Side Chains at an Antibody Interface: Maturing an Fv Against a DUF2203 Domain-Containing Protein

The target is an archaeal DUF2203 domain-containing protein, and the binder is an antibody Fv whose heavy and light chains carry the prefixes H: and L:, each numbered sequentially from its first residue.

Target sequence: MKKRYFTLEEAENLLPEISIKLNKLIRISKAIQLFNKVEIDYEDEFEFITQEINSRKSSHKLYYEFYALLEEVLNYGAIVKDLNFGLVDFYSKHNNKEIFLCWQLGENKIKYWHESDSGYDERKPIELLNKA

Starting binder: VH: EVQLQESGPSLVKPSQTLSLTCSVTGDSKDNDSWSWIRKFPGNKLEYMGYILFEDVALYHPSLKSRISITRDTSKNQYYLQLNSVTTEDTATYYCASEESFVWGAGTTVTVSS VL: DIVLTQSPATLSVTPGDSVSLSCRASQSVRSILHWYQQKSHESPRLLIKYASMRASGIPSRFSGSGSGTDFTLSINSVETEDFGMYFCQQIYGVFATFGGGTKLEIK

Backbone model:
């Protein structure tokens, strides 16, 4: 995996695919939480042990698939900053300084950026990158 | 383009098991989550459960002891079993792909003596 | 479960009118909310995915907006082919849930 710098257009072109993968990651994360808080309805010890084994096998499968999918997102060069908030950063440059293009799941384009030493709460409108 | 079609009986007697098949064609391999959804008389939709990554099934708690969702990878088919049905299980049953947003045409099942 | 409340239940309009359909979630679903159209005897048809992204082949008169808990489907200049049932779906939770639907019918 290599660090990549994106133009606004390059990053926006990835948003449809990244949206799909982020939604899967969120869904897998929710499923993992369900299996970690198991409510097992069973009648005897054999059923309990069988259900417990199946639940743990499912949990391990979900963790594997979660990280495999997260790696796919990272291979695009997209950095998941907060999965539950759907927050993604892309490296970019402005006036030879490193910045982040900041996108949140559900936005149809990138409207904000922030400096490399700041975060979501210090986001600035993308229009400031166009100033003369 | 992924396409889904439900098949199974249109009439089931109370206390029996409802068994439905979802046949999938045109799958692009991007689809990891397949669900069963039913629409009751009166247009209420209920998400019954889904199967993820071929073998991880998650069921809605209201159905948990009665429902089973399974897959046959070699046939590209998904199955719904709903045990101990009552007249309240009368509905149109759909299978769907979550990633492709495609639903089958639905199959109407009546539970009646 | 996350409850989706759609309003109005029925919307009677003349072709050419513009309309807005509401879907409200009981808790935030971020933007993981989809809009479907279903006509009699047909499969549900995806209109809008992820709150605002028009599905392939959907006319530009359909648009979606909102995030968090309040969502809107807008139809600009309704055509005769648009009459039918509309429902929202969230898949942010472990189990998807659906709105009760809005019937769009000719006045």

Every structure here is modelled, and every verdict on binding comes from how confident a structure predictor is in the interface, not from a laboratory measurement.

The first variant joins two light-chain edits, L:I32Y in CDR-L1 and L:F95Y in CDR-L3. In the starting design, L:Ile32 rests against the target's Asn23 and Ile26, while L:Phe95 sits against the target's Leu34. With both edits in place, the variant is inferior by the score, so the starting design remains the running best. L:Tyr32 leaves its old neighbors, bonding through its side chain to the backbone of the target's Asn84 and touching Leu105, and L:Tyr95 keeps only a faint contact with Leu34. Each edit puts a polar hydroxyl where an oily side chain had been, which may be part of the cost, though the pair can't be separated.

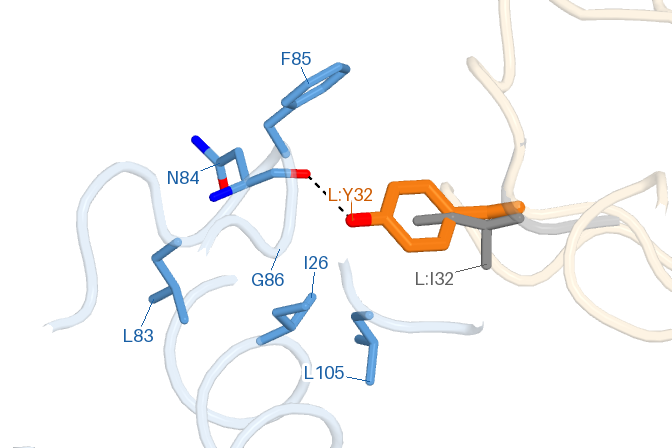
The old side chain is gray, the new one orange and the target's residues blue: L:I32Y near the target's Ile26, Leu83, Asn84, Phe85, Gly86 and Leu105. The close-ups each come from a single predicted structure, whose polar contacts are dashed; some don't hold up in repeat predictions, and the text doesn't count them.

The next variant returns to CDR-L1 with L:I32L alone, again replacing the isoleucine that leans on the target's Asn23 and Ile26. Predicted binding is unchanged, and the edit is not carried forward. L:Leu32 holds no lasting contact with the target, yet H:Leu58 gains contact with Leu34 and L:Tyr50 with Leu105. Leucine and isoleucine are equally oily and alike in size, which probably helps make the swap harmless.

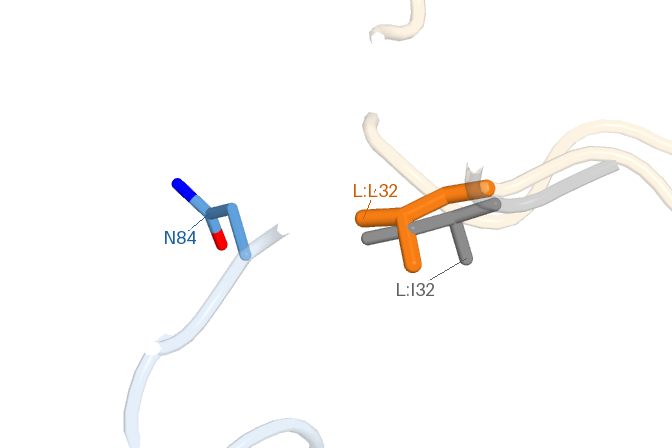
L:I32L in CDR-L1, with the target's Asn84 drawn.

Two neighbors in CDR-L3 change together in L:I91V and L:Y92F. Beforehand, L:Ile91 only grazes the target's Arg27, while L:Tyr92 lies against Ile26 and Lys30. The pair is predicted to be harmful, and the starting design stays in place. L:Val91 now sits more firmly against Arg27, but L:Phe92 has only marginal contact with Lys30 and Asn84. Phenylalanine lacks tyrosine's hydroxyl, so lost polarity at position 92 may matter, but the smaller L:Val91 could also contribute.

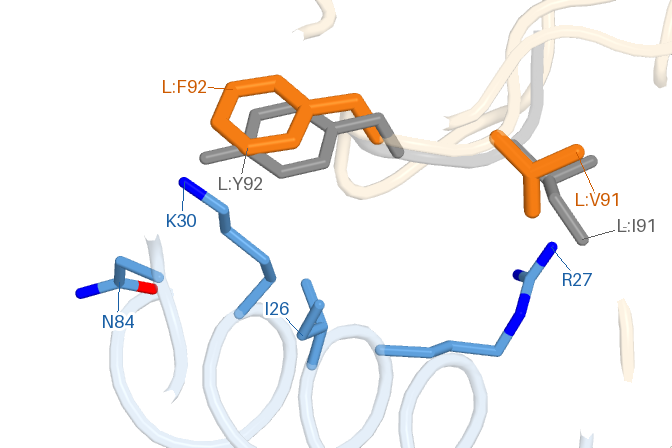
L:I91V and L:Y92F beside the target's Ile26, Arg27, Lys30 and Asn84.

Attention turns to the heavy chain with H:N31R in CDR-H1 and H:E54L in CDR-H2. Neither H:Asn31 nor H:Glu54 has a lasting contact with the target. This variant is superior by the score and becomes the running best. H:Arg31 forms a salt bridge with the target's Glu72 and a hydrogen bond from its own backbone to Lys24. H:Leu54 settles against Lys61, Tyr64 and Glu65, and its backbone bonds to Glu65. In exchange, H:Asp32 loses its salt bridge with Lys24 and H:Phe53 some of its packing. A plausible reading is that arginine's positive charge suits Glu72, and that losing a negative charge near Glu65 helps too; the two contributions aren't isolated.

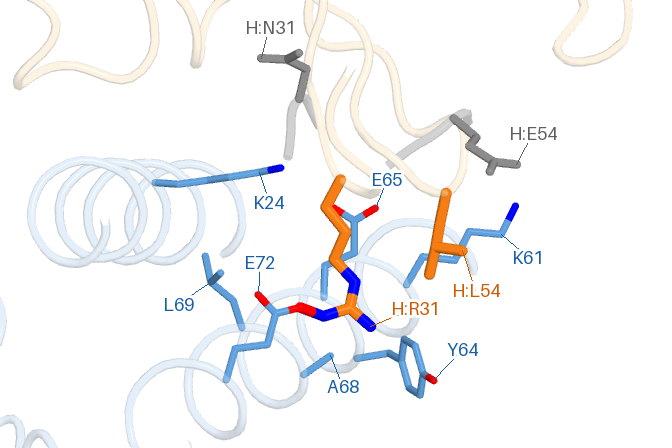
H:N31R and H:E54L with the target's Lys24, Lys61, Tyr64, Glu65, Ala68, Leu69 and Glu72.

Both CDR3 loops are edited next, with H:E99K and L:G93R. In the running best, H:Glu99 makes a salt bridge with the target's Lys24 and touches Ile20, while L:Gly93 lies lightly near Arg27 and Lys30. Predicted binding is greatly reduced, and both edits are dropped. The model no longer places the binder with confidence, so no new contacts can be trusted. Both edits add positive charge facing a stretch of target already rich in it, so repulsion is a likely contributor, but the result doesn't say which edit does more damage.

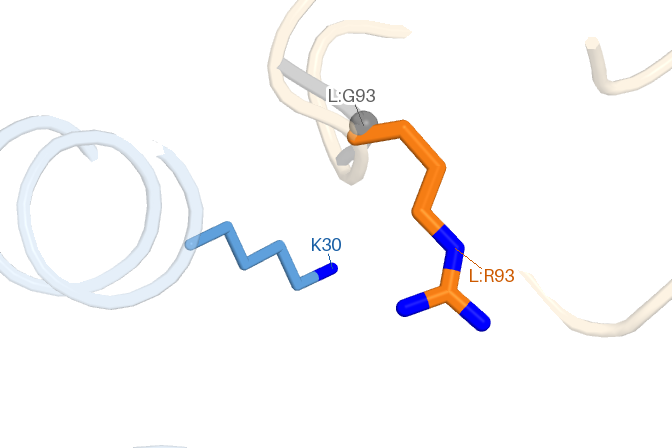
L:G93R placed near the target's Lys30.

In CDR-L1, L:R30W replaces an arginine whose side chain bonds to the backbone of the target's Asn84 and also lies against Phe85. Predicted binding is unchanged, and the running best keeps its arginine. L:Trp30 gives up the hydrogen bond but still covers Phe85. An aromatic ring against another aromatic ring may make up for the lost polar contact.

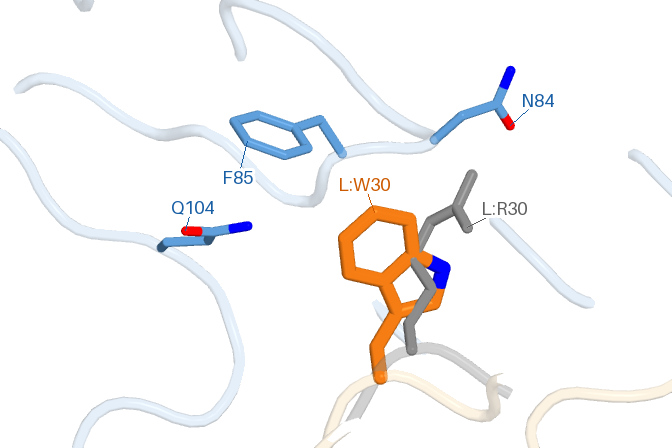
L:R30W near the target's Asn84, Phe85 and Gln104.

The following variant combines H:L58I in CDR-H2 with L:V94W in CDR-L3. H:Leu58 fits against the target's Ala31 and Phe35. L:Val94 touches Lys30 and Leu34, and its backbone bonds to Arg27. The combination is inferior by the score, leaving the running best as it was. H:Ile58 keeps both of its neighbors, whereas L:Trp94 retains only Leu34 and loses the backbone bond. Tryptophan's bulk is the likelier problem, though the heavy-chain edit can't be cleared outright.

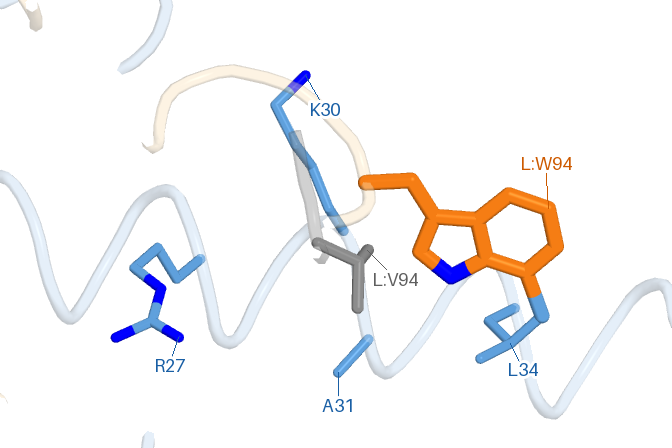
L:V94W beside the target's Arg27, Lys30, Ala31 and Leu34.

A single edit in CDR-H3, H:E98G, removes a glutamate that forms a salt bridge with the target's Arg27. It is predicted to be strongly harmful and is not kept. H:Gly98 has no lasting contact with the target, and the neighboring H:Glu99 loses its salt bridge with Lys24 as well. Glycine has no side chain to carry a charge, so the simplest inference is that Arg27 needs its acidic partner.

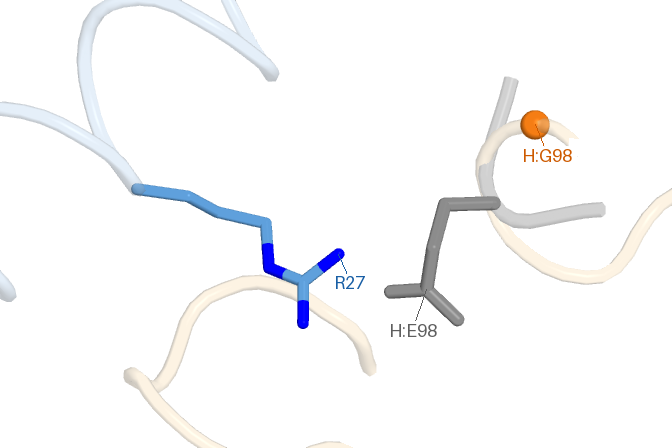
H:E98G facing the target's Arg27.

CDR-H2 is edited again with H:V56W, where a valine nestles among the target's Phe35, Ser58, Lys61 and Leu62. Predicted binding falls sharply, and valine stays in the running best. H:Trp56 still meets Phe35, Ser58 and Leu62 but loses Lys61, while nearby H:Leu58 loses Phe35. The broad, rigid ring system is probably too large for the space that valine fills.

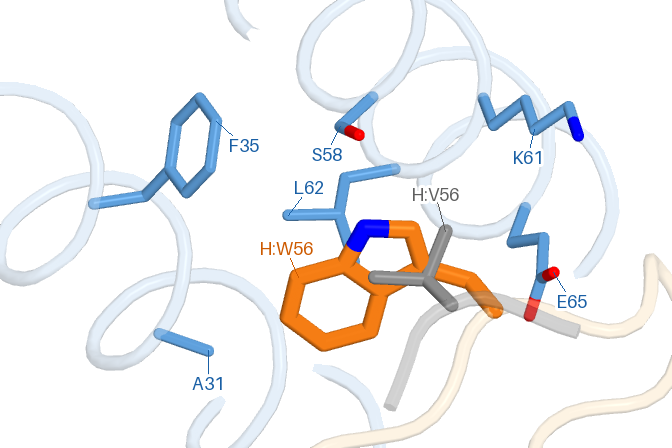
H:V56W among the target's Ala31, Phe35, Ser58, Lys61, Leu62 and Glu65.

Two small light-chain residues change together in L:S31A, in CDR-L1, and L:G93D, in CDR-L3. L:Ser31 lightly touches the target's Leu105 and Gly106, and L:Gly93 does the same with Arg27 and Lys30. Predicted binding is improved, and the variant becomes the running best. L:Ala31 keeps the same slight contacts. L:Asp93 gains a hydrogen bond to Arg27, made by its backbone rather than its acid group, and L:Met53 now reaches Leu15. A negative charge near Arg27 and Lys30 is a reasonable explanation, but L:S31A comes along with it and may share the credit.

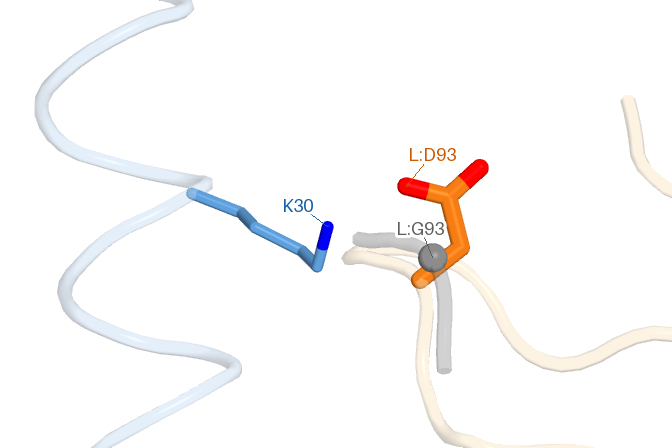
L:G93D near the target's Lys30.

Position 56 of the heavy chain is tried again as H:V56R, this time with L:A31L. The valine still contacts the target's Phe35, Ser58, Lys61 and Leu62, and L:Ala31 still brushes Leu105 and Gly106. Predicted binding is unchanged, so neither edit is carried forward. H:Arg56 gives up Phe35 but keeps the other three neighbors, and its side chain bonds to the backbone of Ser58. L:Leu31 leans more fully on Gly106, while L:Arg30 loses its bond to Asn84. Gains and losses seem to balance, and arginine's flexible chain may fit here more easily than a rigid ring.

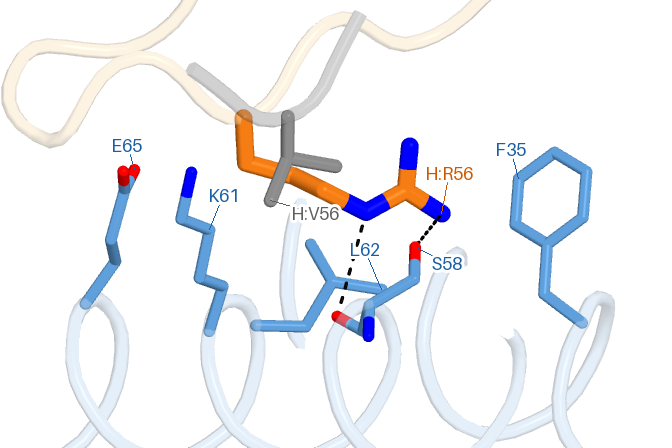
H:V56R with the target's Phe35, Ser58, Lys61, Leu62 and Glu65.

Next come H:S33A in CDR-H1 and L:Y50G in CDR-L2. H:Ser33 hydrogen-bonds to the target's Lys24. L:Tyr50 rests against Ser19, Ile20, Asn23 and Leu105, and its side chain bonds to the backbone of Ser19. The pair is predicted to be severely harmful, and the running best is retained. H:Ala33 has no lasting contact, and L:Gly50 merely grazes Ile20. Losing a large aromatic side chain probably accounts for much of the drop, but the loss of serine's hydroxyl is tested only alongside it.

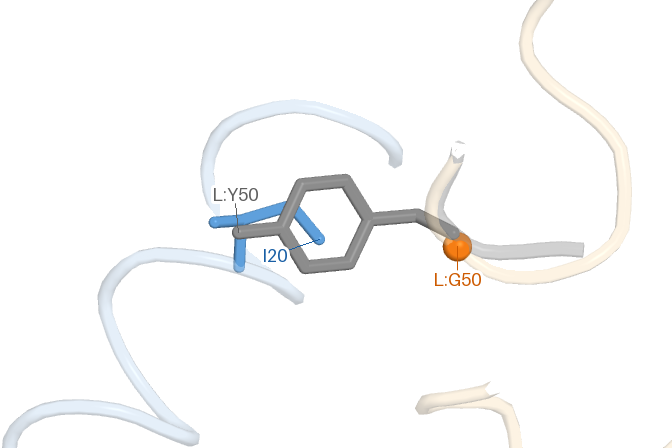
L:Y50G near the target's Ile20.

H:L58T and L:V94A revisit two positions together. H:Leu58 sits against the target's Ala31 and Phe35; L:Val94 touches Lys30, Ala31 and Leu34, with a backbone bond to Arg27. The variant is inferior by the score and is set aside. H:Thr58 makes only slight contact with Ala31, Leu34 and Phe35, while L:Ala94 keeps Lys30 and the backbone bond but loses the other two. Both replacements offer less oily surface to this part of the helix, a likely reason for the decline, with the shares unresolved.

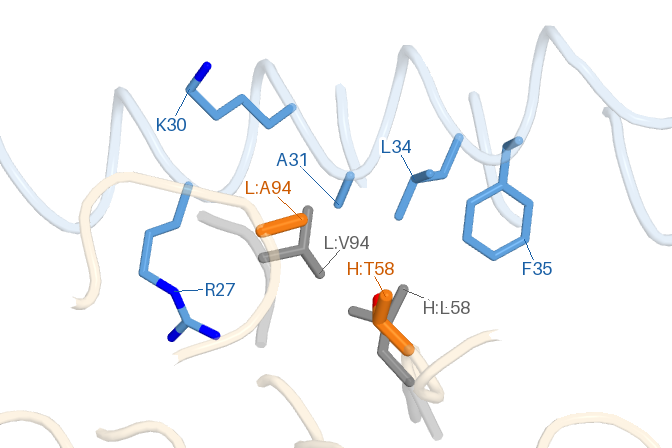
H:L58T and L:V94A with the target's Arg27, Lys30, Ala31, Leu34 and Phe35.

A lone edit in CDR-L3, L:F95I, replaces a phenylalanine that now makes only a faint contact with the target's Leu34. Predicted binding is unchanged, and phenylalanine remains. L:Ile95 doesn't maintain even that contact. With so little touching the target beforehand, there is probably little to lose.

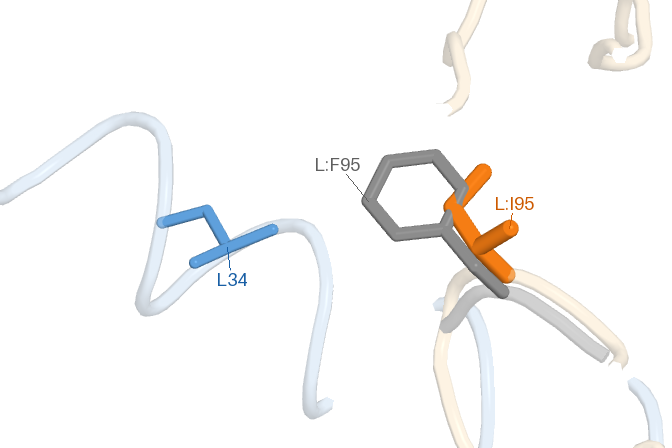
L:F95I near the target's Leu34.

In CDR-H2, H:Y50N and H:L52G are made together. H:Tyr50 lies against the target's Arg27, and H:Leu52 has slight contacts with Lys24, Leu62 and Glu65. The pair is predicted to be harmless but brings no gain, so the running best stands. H:Asn50 only skims Arg27, and H:Gly52 only skims Glu65. Meanwhile H:Leu54 strengthens its hold on Glu65 and H:Glu99 forms a salt bridge with Lys21, which may offset the lost surface.

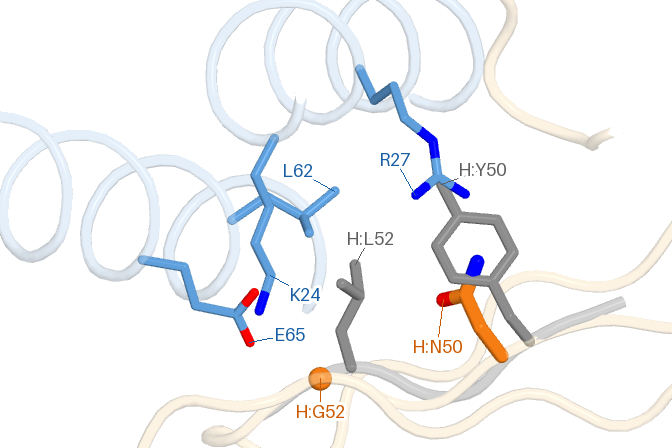
H:Y50N and H:L52G near the target's Lys24, Arg27, Leu62 and Glu65.

Position 91 in CDR-L3 changes alone in L:I91T. The isoleucine touches the target's Asn23 and Arg27, and its backbone hydrogen-bonds to Asn23. This edit is predicted to be helpful, and the variant becomes the running best. L:Thr91 keeps the backbone bond and adds a second bond to Asn23 from its side chain, while still resting against Arg27. L:Tyr50 also gains a hydrogen bond to Asn23. Threonine's hydroxyl offers the polar asparagine something isoleucine can't, a likely source of the gain.

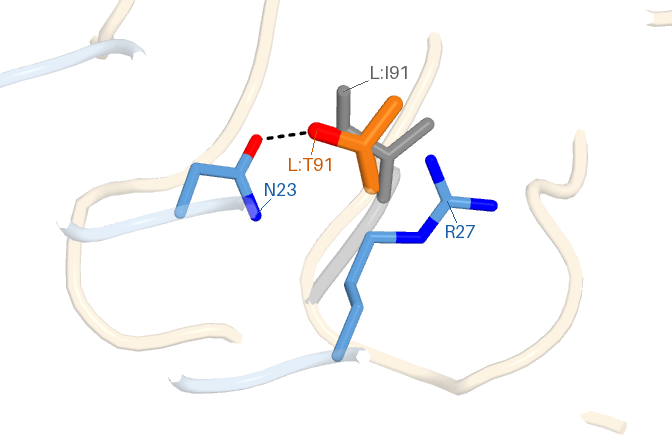
L:I91T beside the target's Asn23 and Arg27.

Another heavy-chain pair, H:R31D and H:F53H, alters a residue that entered earlier. H:Arg31 holds its salt bridge with the target's Glu72 and its backbone bond to Lys24, while H:Phe53 lies against Glu65 and bonds to it through its backbone. Predicted binding is unchanged, so both original residues stay. H:Asp31 keeps the backbone bond but sets a negative charge close to Glu72. H:His53 still covers Glu65 and now bonds to it through its side chain. That new polar contact may compensate for the poorer charge match, but the contacts don't settle the matter.

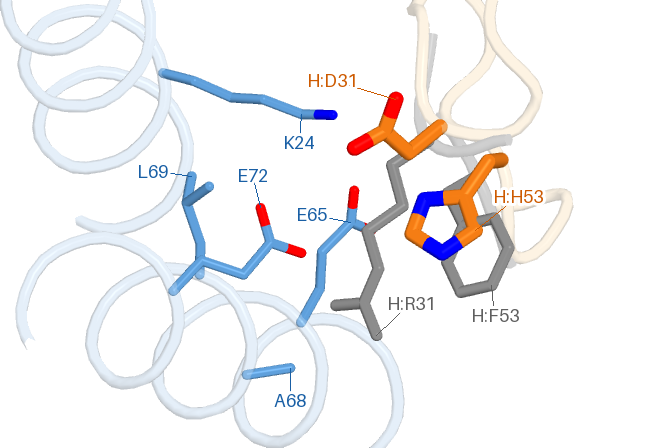
H:R31D and H:F53H with the target's Lys24, Glu65, Ala68, Leu69 and Glu72.

The overall best is therefore the variant completed by L:I91T. It carries H:N31R, H:E54L, L:S31A, L:G93D and L:I91T, and its predicted binding is far better than that of the starting design, with a confidently modelled interface.

Final binder: VH: EVQLQESGPSLVKPSQTLSLTCSVTGDSKDRDSWSWIRKFPGNKLEYMGYILFLDVALYHPSLKSRISITRDTSKNQYYLQLNSVTTEDTATYYCASEESFVWGAGTTVTVSS VL: DIVLTQSPATLSVTPGDSVSLSCRASQSVRAILHWYQQKSHESPRLLIKYASMRASGIPSRFSGSGSGTDFTLSINSVETEDFGMYFCQQTYDVFATFGGGTKLEIK

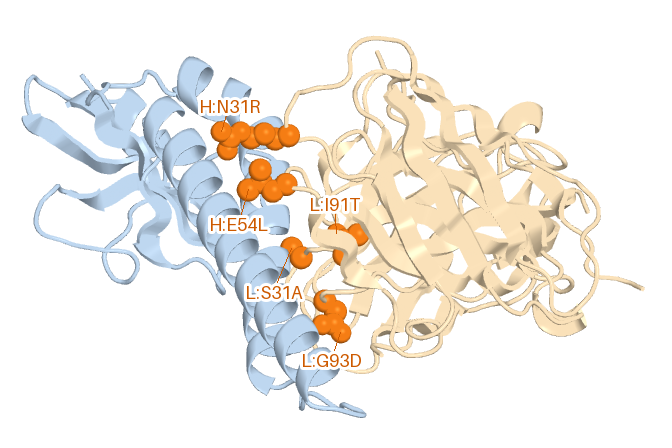
The whole final complex, with the target pale blue, the binder pale orange and the side chains that differ from the start shown as orange spheres.

What this target wants, as far as the predictions favor anything, begins with negative charge facing its basic helix. H:Glu98 opposite Arg27 has the clearest support, since removing it alone is very costly. H:Glu99 opposite Lys24 and L:Asp93 near Arg27 and Lys30 fit the same pattern, though both were tested only in pairs. Added positive charge is best avoided there.

Beside it, Asn23 favors a small polar side chain at L:91, where threonine wins on its own. L:Tyr50 appears to be a valuable aromatic anchor nearby, and L:Tyr92 may be another, but each was tested only with a partner.

Around Ala31, Phe35 and Leu62, the predictions favor modest, oily side chains. H:Val56 should not become tryptophan, though arginine is tolerated in combination. Leucine at H:58 and valine at L:94 remain the safest choices, because every paired change involving them lowers predicted binding.

Near Glu65 and Glu72, H:Leu54 and H:Arg31 arrive together in an improved variant. The arginine is not proven essential, since aspartate is tolerated there alongside H:His53. Other positions look forgiving: L:30 accepts tryptophan, L:32 accepts leucine, L:95 accepts isoleucine, and H:50 and H:52 can be trimmed together. These are better places to seek variety than to expect large gains.